# Side-chain requirements of a minibinder against a CpXC domain-containing protein

An exposed isoleucine, set on a β-strand among basic side chains, distinguished the site examined here on a CpXC domain-containing protein from Chloroflexota. The binder was a helical miniprotein of 92 residues. All structures and effects on binding were inferred by computation, and none was observed experimentally.

Target sequence: MIRVTCFRCRRRFELDPVWVGVELQRQRSRGKSPRHFQAHCPACRAINKISVDEMRKDLEAVSEAIAAALAQQEGAEPAPDSPQPSTAS

Starting binder sequence: GRREVEFYLRWERFNDRETARQNAFIRRLKRRGLSKREIRRRVRRSIRRHLRRFMRRAARELGFDERRLMREQFSILFDLAMDNVIDFIEEN

Backbone model:
């Protein structure tokens, strides 16, 4: 899990690295080249940024799960963008 | 709350449209032969102007305190918008 401390309310929350990896690839397919990942705090809703470079090891650790999740999207009917799954710590 | 969710949705649409707008702008500046440094400067000014307008309108329509919203979110959203185009600016 990727741990984030909200810049505004200071609450800690976690991001699923598989979901982050899938969302980064979706952004790239739409012509974006993000250096930061956008996440909103589940408590106060403030938009936070997290460095993609700082998440690299977490994303690499789940690279097979990211690839499997992307393959499932191609084999299923198109779905709306997934909401941010997160839990406050 | 509901107004924060609506702000997030509006930001996503703005961010997508701004990326396309700035890519077209960058292409025009490259055709004019401007340096990468000058292109970056003009793009930053343009994004800053468009983002300020977006946030002021969103604050008015959704009932946010404009000064607080700008103080808390402007620099983060500006950096996110620049992320979308910085590689294209630096591309030969």
């Amino acid at each position: 899990m990727i741990r984030v401390t909200c810049f505004r309310c200071r609450r800690r929350f976690e991001l699923d690295p598989v979901w982050v990896g899938v969302e980064l690839q979706r952004q790239r397919s739409r012509g974006k080249s993000p250096r930061h990942f956008q996440a909103h705090c589940p408590a106060c809703r403030a938009i936070n940024k997290i460095s993609v470079d700082e998440m690299r090891k977490d994303l690499e650790a789940v690279s097979e799960a990211i690839a499997a999740a992307l393959a499932q999207q191609e084999g299923a009917e198109p779905a709306p963008d997934s909401p941010q799954p997160s839990t406050a710590s | 709350g509901r107004r924060e969710v609506e702000f997030y949705l509006r930001w996503e649409r703005f961010n997508d449209r701004e990326t396309a707008r700035q890519n077209a702008f960058i292409r025009r500046l490259k055709r004019r032969g401007l340096s990468k440094r000058e292109i970056r400067r003009r793009v930053r000014r343009s994004i800053r102007r468009h983002l300020r307008r977006f946030m002021r309108r969103a604050a008015r329509e959704l009932g946010f305190d404009e000064r607080r919203l700008m103080r808390e979110q402007f620099s983060i959203l500006f950096d996110l918008a620049m992320d979308n185009v910085i590689d294209f600016i630096e591309e030969n």

In the starting model, Tyr8 and Trp11 on the binder's first helix and Gln73 and Leu77 on its third surrounded that isoleucine, target Ile47. Farther out, binder Asp16, Glu72, Asp79 and Asp87 formed salt bridges with target Lys32, Arg8, Lys49 and Arg35, respectively. Each variant was built on and compared with the current lead, the best design up to that point, beginning with this one.

## 1. Glu4Trp + Asn23Lys + Glu91Arg

Adding Glu4Trp + Asn23Lys + Glu91Arg to the binder was predicted to weaken binding. Glu4 had rested against target Arg45, whereas Asn23 and the loop residue Glu91 had no stable partners. The variant could not be placed reliably on the target. All three substitutions made the binder more positive, which may have suited this basic site poorly.

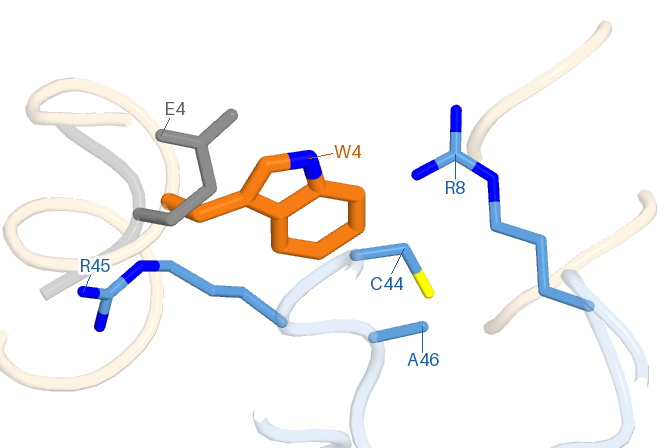
Glu4Trp near target Arg8, Cys44, Arg45 and Ala46, with the old side chain in gray, the new one in orange and target residues in blue. In every panel, a dashed line is a polar contact in that particular model; the text follows the consensus of the predictions, so the two can differ.

## 2. Arg49Ala + Gln73Asn + Ile86Glu

The binder bearing Arg49Ala + Gln73Asn + Ile86Glu was expected to hold the target less well than the current lead. Gln73 had lain against target Ile47 and hydrogen-bonded to its backbone, Ile86 had grazed target Arg35, and Arg49, on the second helix, had no lasting contact. No dependable complex emerged. Asparagine's shorter reach was one possible cause.

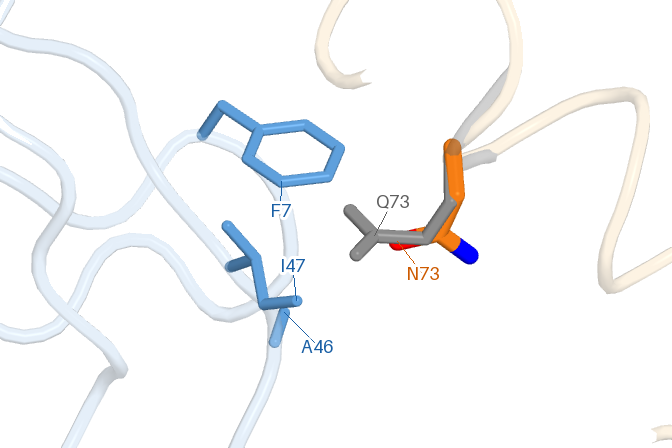
Gln73Asn, overlaid on the earlier pose, beside target Phe7, Ala46 and Ile47.

## 3. Val5Gln + Glu72Val + Asp83Tyr

With Val5Gln + Glu72Val + Asp83Tyr, the design ranked below the current lead in predicted binding. Val5 had only brushed target Arg45, but Glu72 had paired with target Arg8, and Asp83 had hydrogen-bonded to the target backbone at Arg35 and His36. Losing both carboxylates plausibly explained why the model found no convincing orientation.

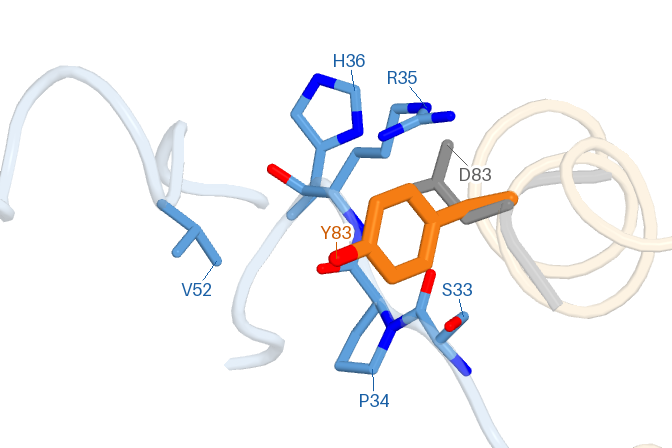
Asp83Tyr, overlaid on the earlier pose, near target Ser33, Pro34, Arg35 and His36.

## 4. Asn23Lys

Introducing Asn23Lys alone was predicted to leave binding about the same. The lysine reached the backbone of target Gly31 with a new hydrogen bond, and binder Tyr8 met target His40, while binder Trp11 slipped off target Ile47. These changes may have offset one another, and the substitution was not retained.

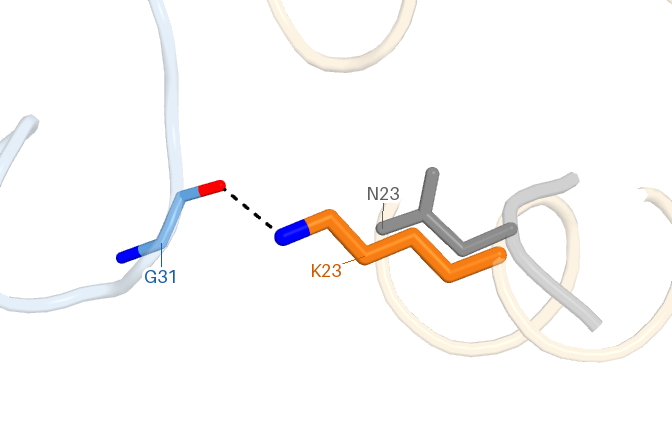
Asn23Lys beside target Gly31.

## 5. Leu77Gly

The binder carrying Leu77Gly was computed to adhere more weakly than the current lead. Leu77 had made nonpolar contact with target Ile47, and without it the binding geometry became uncertain. Glycine offers no side chain for packing and also destabilizes helices, so either effect could have contributed.

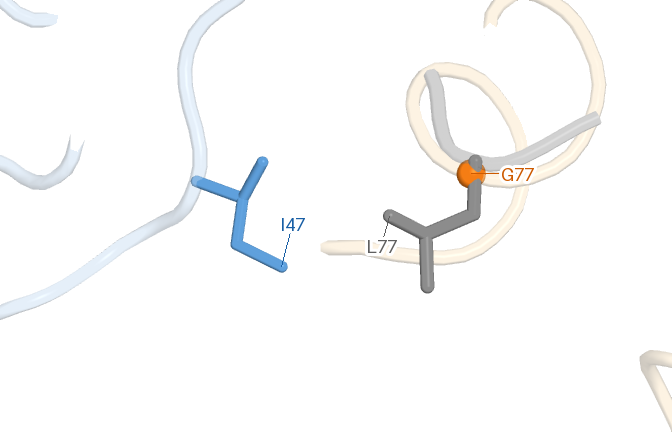
Leu77Gly opposite target Ile47.

## 6. Glu4Trp + Val5Glu + Asn15Asp

With Glu4Trp + Val5Glu + Asn15Asp, the design ranked far above the current lead in predicted binding. Trp4 covered target Ala46 as well as Arg45. Glu5 and Asp15 turned glancing contacts into salt bridges with target Arg45 and Lys32, respectively. Binder Tyr8 gained packing against target His40 and a hydrogen bond to the Arg45 backbone, although binder Trp11 left target Ile47 and binder Glu12 lost its hydrogen bond to target Gln38.

A broad ring and better charge pairing offered a reasonable explanation, but this variant could not apportion the credit. Glu4Trp had also appeared in variant 1, so the accompanying substitutions evidently mattered. All three were carried forward in the new lead.

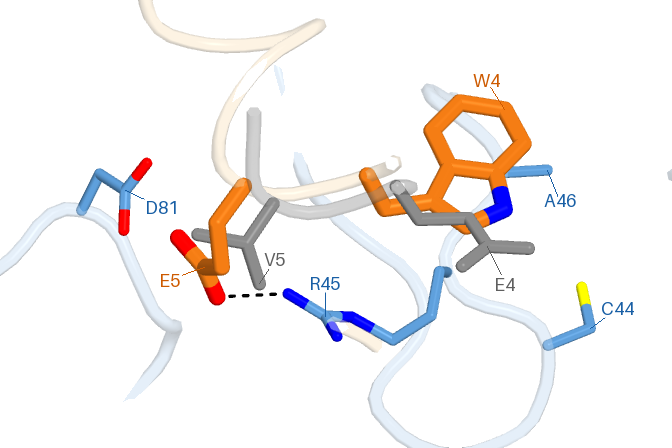
Glu4Trp and Val5Glu near target Cys44, Arg45 and Ala46.

## 7. Gln73Glu + Asp79Ser + Asp83Thr

Adding Gln73Glu + Asp79Ser + Asp83Thr was expected to make binding much weaker. The original residues had tied the third helix to target Ile47, Lys49, Arg35 and His36, and the variant had no reliable placement. Glutamate lacks glutamine's hydrogen-bond donor, and serine and threonine carry no charge, so several attachments may have failed together.

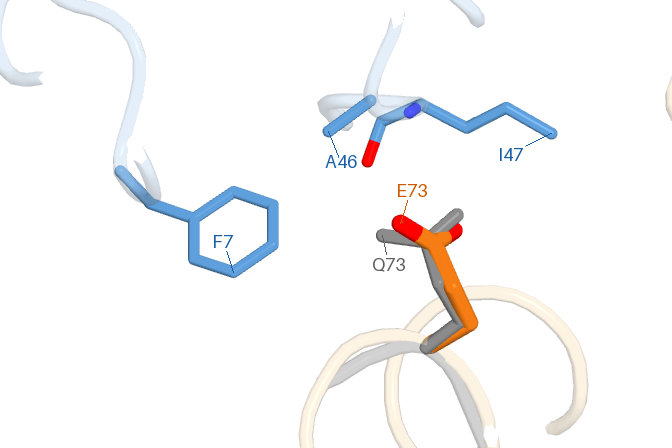
Gln73Glu, overlaid on the earlier pose, beside target Phe7, Ala46 and Ile47.

## 8. Tyr8Thr + Trp11Thr + Glu72Tyr

The binder bearing Tyr8Thr + Trp11Thr + Glu72Tyr was predicted to grip far less well than the current lead. Tyr8 had touched target His40, Arg45 and Ile47, Trp11 had hydrogen-bonded to target Gln38, and Glu72 had paired with target Arg8. The new interface remained unresolved, but threonine was probably too small to replace either ring.

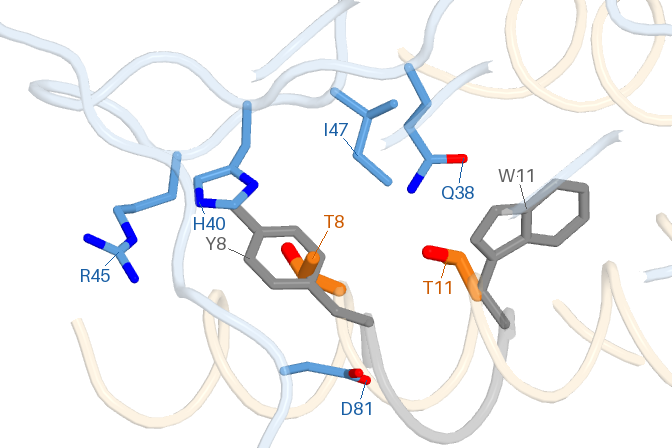
Tyr8Thr and Trp11Thr facing target Gln38, His40, Arg45 and Ile47.

## 9. Gln73Asn

With Gln73Asn alone, the design fell far below the current lead in computed binding. Asparagine kept neither the packing nor the backbone hydrogen bond at target Ile47. Binder Glu5 also lost its salt bridge to target Arg45, and binder Phe7 and Ile76 parted from target Ile47 and Lys49, respectively. Since the amide was preserved, the loss of one methylene's reach was the likely cause.

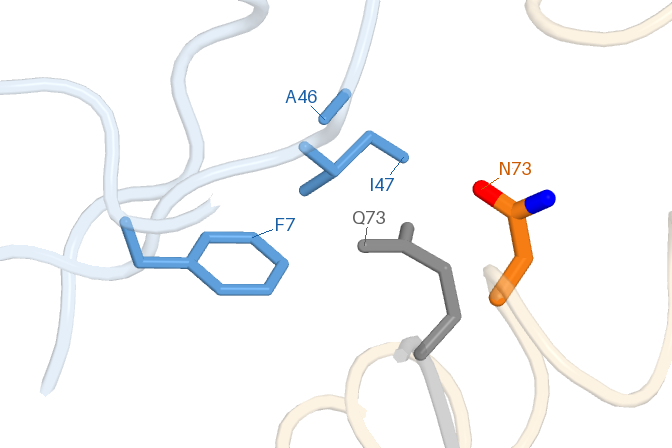
Gln73Asn beside target Phe7, Ala46 and Ile47.

## 10. Glu72Lys + Leu77Ile + Leu80Tyr

Introducing Glu72Lys + Leu77Ile + Leu80Tyr was predicted to weaken binding greatly. Glu72 had been paired with target Arg8, Leu77 had met target Ile47, and Leu80 had lain on target His36 and Gln38. No trustworthy arrangement was found. Charge reversal beside Arg8 was a plausible liability, but could not be separated from the two changes in shape.

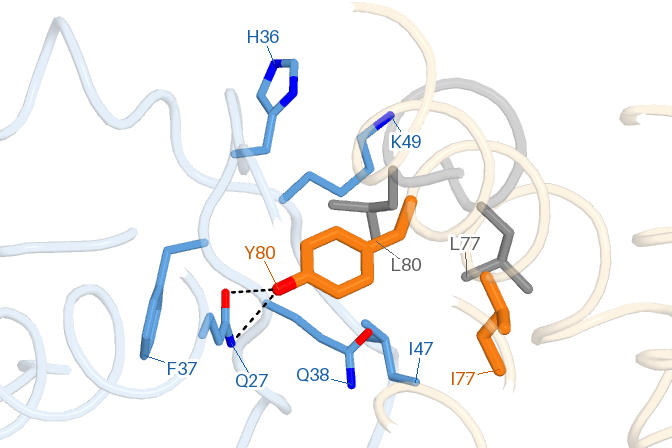
Leu80Tyr and Leu77Ile near target His36, Phe37, Gln38, Ile47 and Lys49.

## 11. Trp4Tyr

The binder carrying Trp4Tyr was expected to hold the target much less firmly than the current lead. Tyrosine still lay against target Arg45 but no longer reached Ala46, and binder Phe7 lost contact with target Ile47. Aromatic character alone therefore seemed insufficient without tryptophan's larger surface.

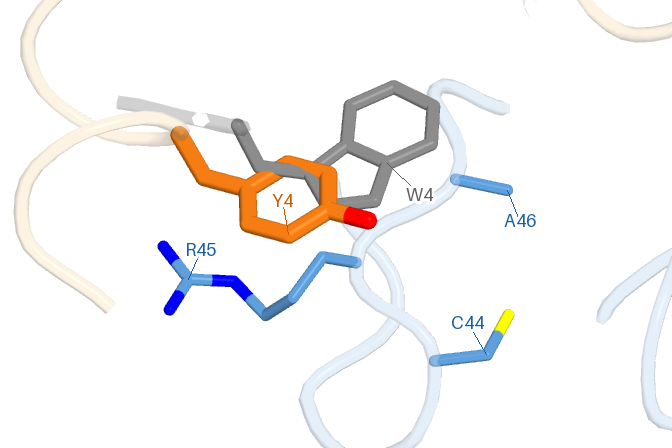
Trp4Tyr beside target Cys44, Arg45 and Ala46.

## 12. Arg68His + Gln73Arg + Leu77Ile

With Arg68His + Gln73Arg + Leu77Ile, predicted binding stood far below that of the current lead. Replacing Arg68 might have eased repulsion from target Arg8, but Gln73 and Leu77 had both fitted against target Ile47. The model could not seat the variant confidently, suggesting that disruption around Ile47 outweighed any relief.

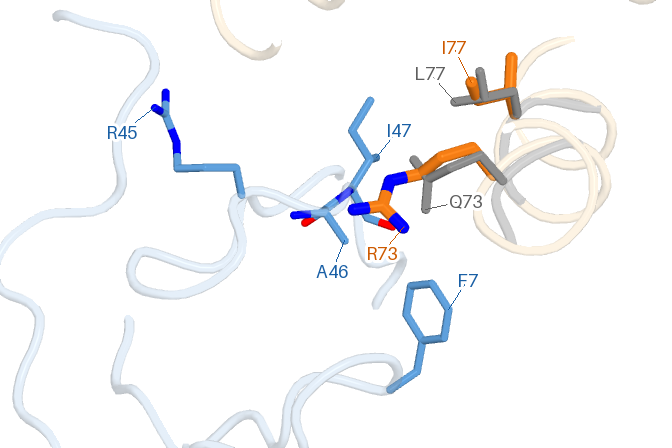
Gln73Arg and Leu77Ile, overlaid on the earlier pose, near target Phe7, Arg45, Ala46 and Ile47.

## 13. Asp16Ser + Glu72Phe + Asp79Gly

Adding Asp16Ser + Glu72Phe + Asp79Gly was computed to make binding far weaker. Asp16 had formed salt bridges with target Arg30 and Lys32, Glu72 with target Arg8, and Asp79 with target Lys49. No well-defined complex remained, consistent with a need for acidic partners around the site.

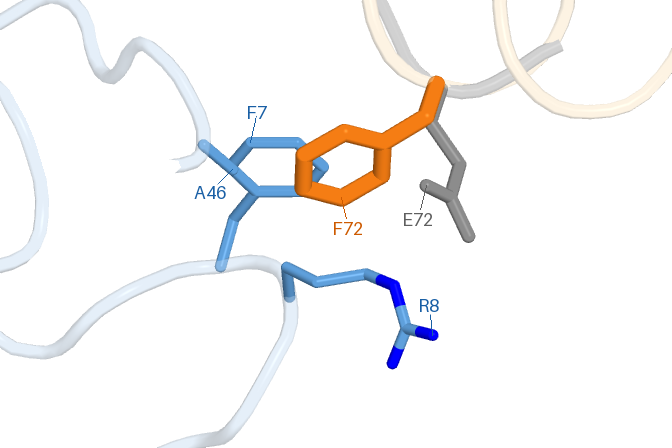
Glu72Phe, overlaid on the earlier pose, beside target Phe7, Arg8 and Ala46.

## 14. Trp4Glu

The binder bearing the reversion Trp4Glu was predicted to adhere far more weakly than the current lead. Glutamate retained contact with target Arg45 but not Ala46, while binder Phe7 and Leu80 withdrew from target Ile47 and His36, respectively. This isolated Trp4 as important to the lead and suggested that coverage mattered more here than complementary charge.

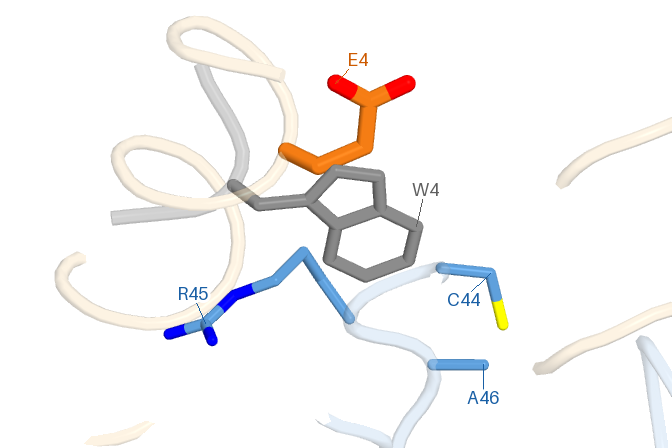
Trp4Glu beside target Cys44, Arg45 and Ala46.

## 15. Glu5Asp + Lys30Arg + Asn84Asp

With Glu5Asp + Lys30Arg + Asn84Asp, the design ranked far beneath the current lead in modelled binding. Glu5 had paired with target Arg45 and Asn84 had leaned on target Lys32, whereas binder Lys30 had no consistent partner. Aspartate may have fallen short of Arg45, but without a credible bound structure the contacts could not settle the cause.

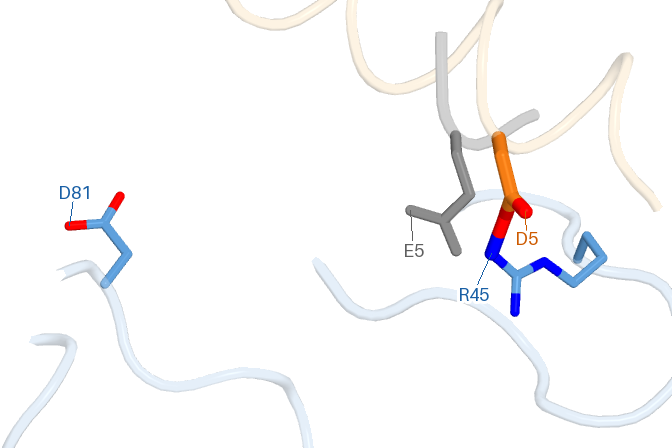
Glu5Asp near target Arg45.

## 16. Glu72Arg

Introducing Glu72Arg was expected to weaken binding sharply. Arginine still touched target Arg8 and added a hydrogen bond to the backbone of target Cys44, but the salt bridge gave way to neighboring positive charges. Binder Ile76 gained contact with target Ile47 as binder Phe7 lost it, and binder Asp79 packed less against target Lys49. Repulsion in place of attraction probably dominated.

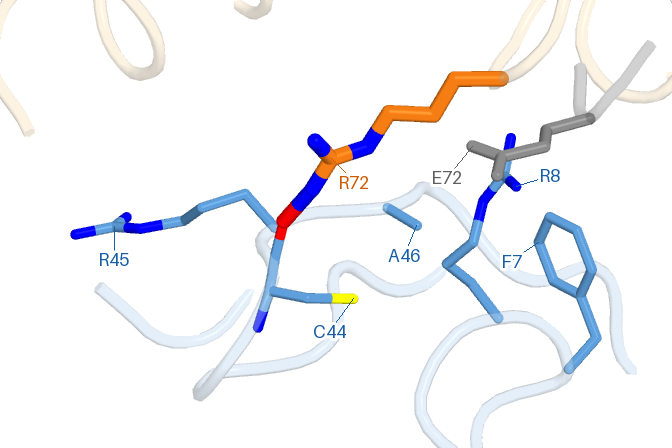
Glu72Arg near target Phe7, Arg8 and Cys44.

## 17. Tyr8Gln + Asp15Tyr + Glu72Met

The binder carrying Tyr8Gln + Asp15Tyr + Glu72Met was computed to hold on far less well than the current lead. It gave up the ring that had spanned target His40, Arg45 and Ile47, along with acids paired to target Lys32 and Arg8. Its position on the target was uncertain, and any of these losses could have been responsible.

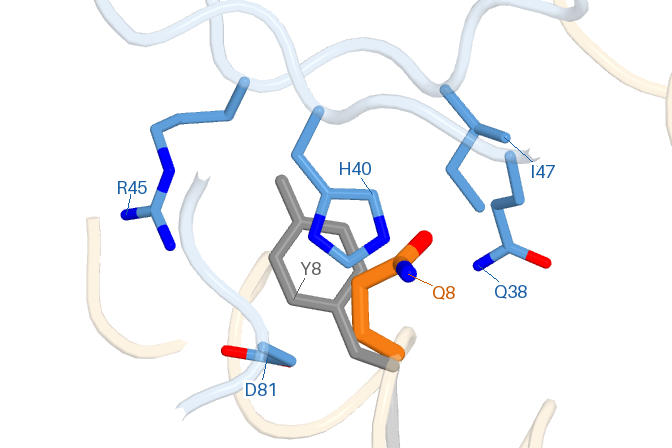
Tyr8Gln, overlaid on the earlier pose, facing target Gln38, His40, Arg45 and Ile47.

## 18. Asp16Phe

With Asp16Phe, the design dropped far below the current lead in predicted binding. Aspartate had engaged both Arg30 and Lys32 of the target, and its replacement left no reliable binding mode. A bulky, uncharged ring presumably could not make up for those salt bridges.

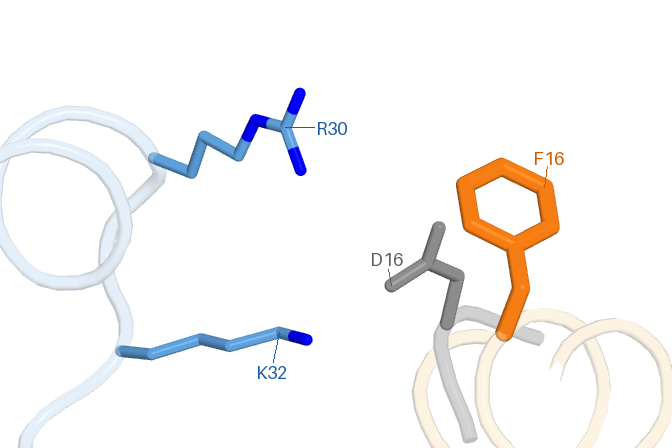
Asp16Phe beside target Arg30 and Lys32.

## 19. Leu80Phe

Adding Leu80Phe was predicted to tighten binding. Phenylalanine kept leucine's contacts with target His36 and Gln38 and extended to Phe37, Ile47 and Lys49, apparently filling the space across two strands. Binder Asp15 and Asp16 also settled against target Lys32. These gains seemed to outweigh binder Glu12 approaching the like-charged target Glu23 and binder Asp79 losing its packing against target Lys49.

The similar tyrosine in variant 10 had come with two other substitutions, so that result had not ruled out a ring here. Leu80Phe was retained.

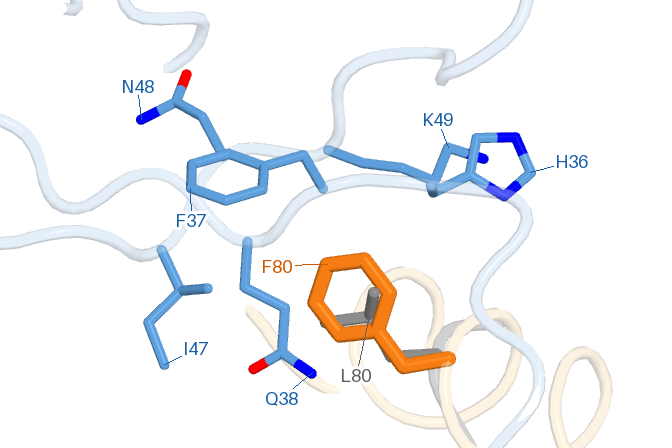
Leu80Phe among target His36, Phe37, Gln38, Ile47 and Lys49.

## The final design and the preferences of the site

The best design overall was variant 19, which carried Glu4Trp + Val5Glu + Asn15Asp + Leu80Phe. Its interface was modelled with confidence, and its predicted binding was far better than that of the starting design.

Final binder sequence: GRRWEEFYLRWERFDDRETARQNAFIRRLKRRGLSKREIRRRVRRSIRRHLRRFMRRAARELGFDERRLMREQFSILFDFAMDNVIDFIEEN

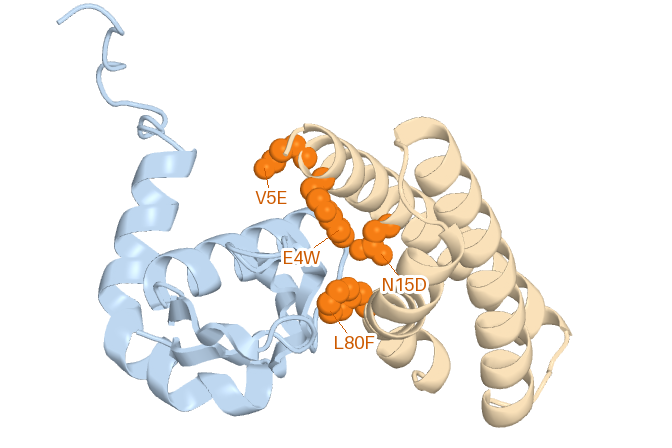
The final complex, with the target in pale blue, the binder in pale orange and side chains that differ from the start as orange spheres.

The predictions favored close packing over the target's strands. Single substitutions supported tryptophan at binder position 4 over target Arg45 and Ala46, glutamine at 73 reaching the backbone of target Ile47, leucine at 77 against the same residue, and phenylalanine at 80 spanning the strands. The rings of binder Tyr8 and Trp11 also appeared useful, although they were changed only in combinations.

Around this center, the predictions favored acids facing the target's basic residues. The evidence was clearest for binder Asp16, opposite target Arg30 and Lys32, and binder Glu72, opposite target Arg8. Support for binder Glu5, Asp15, Asp79 and Asp83 came from their contacts and from grouped substitutions. By these predictions, the changes to avoid in the binder were a smaller side chain at 4, a shorter amide at 73, glycine at 77, and the removal or reversal of the negative charges paired with the target.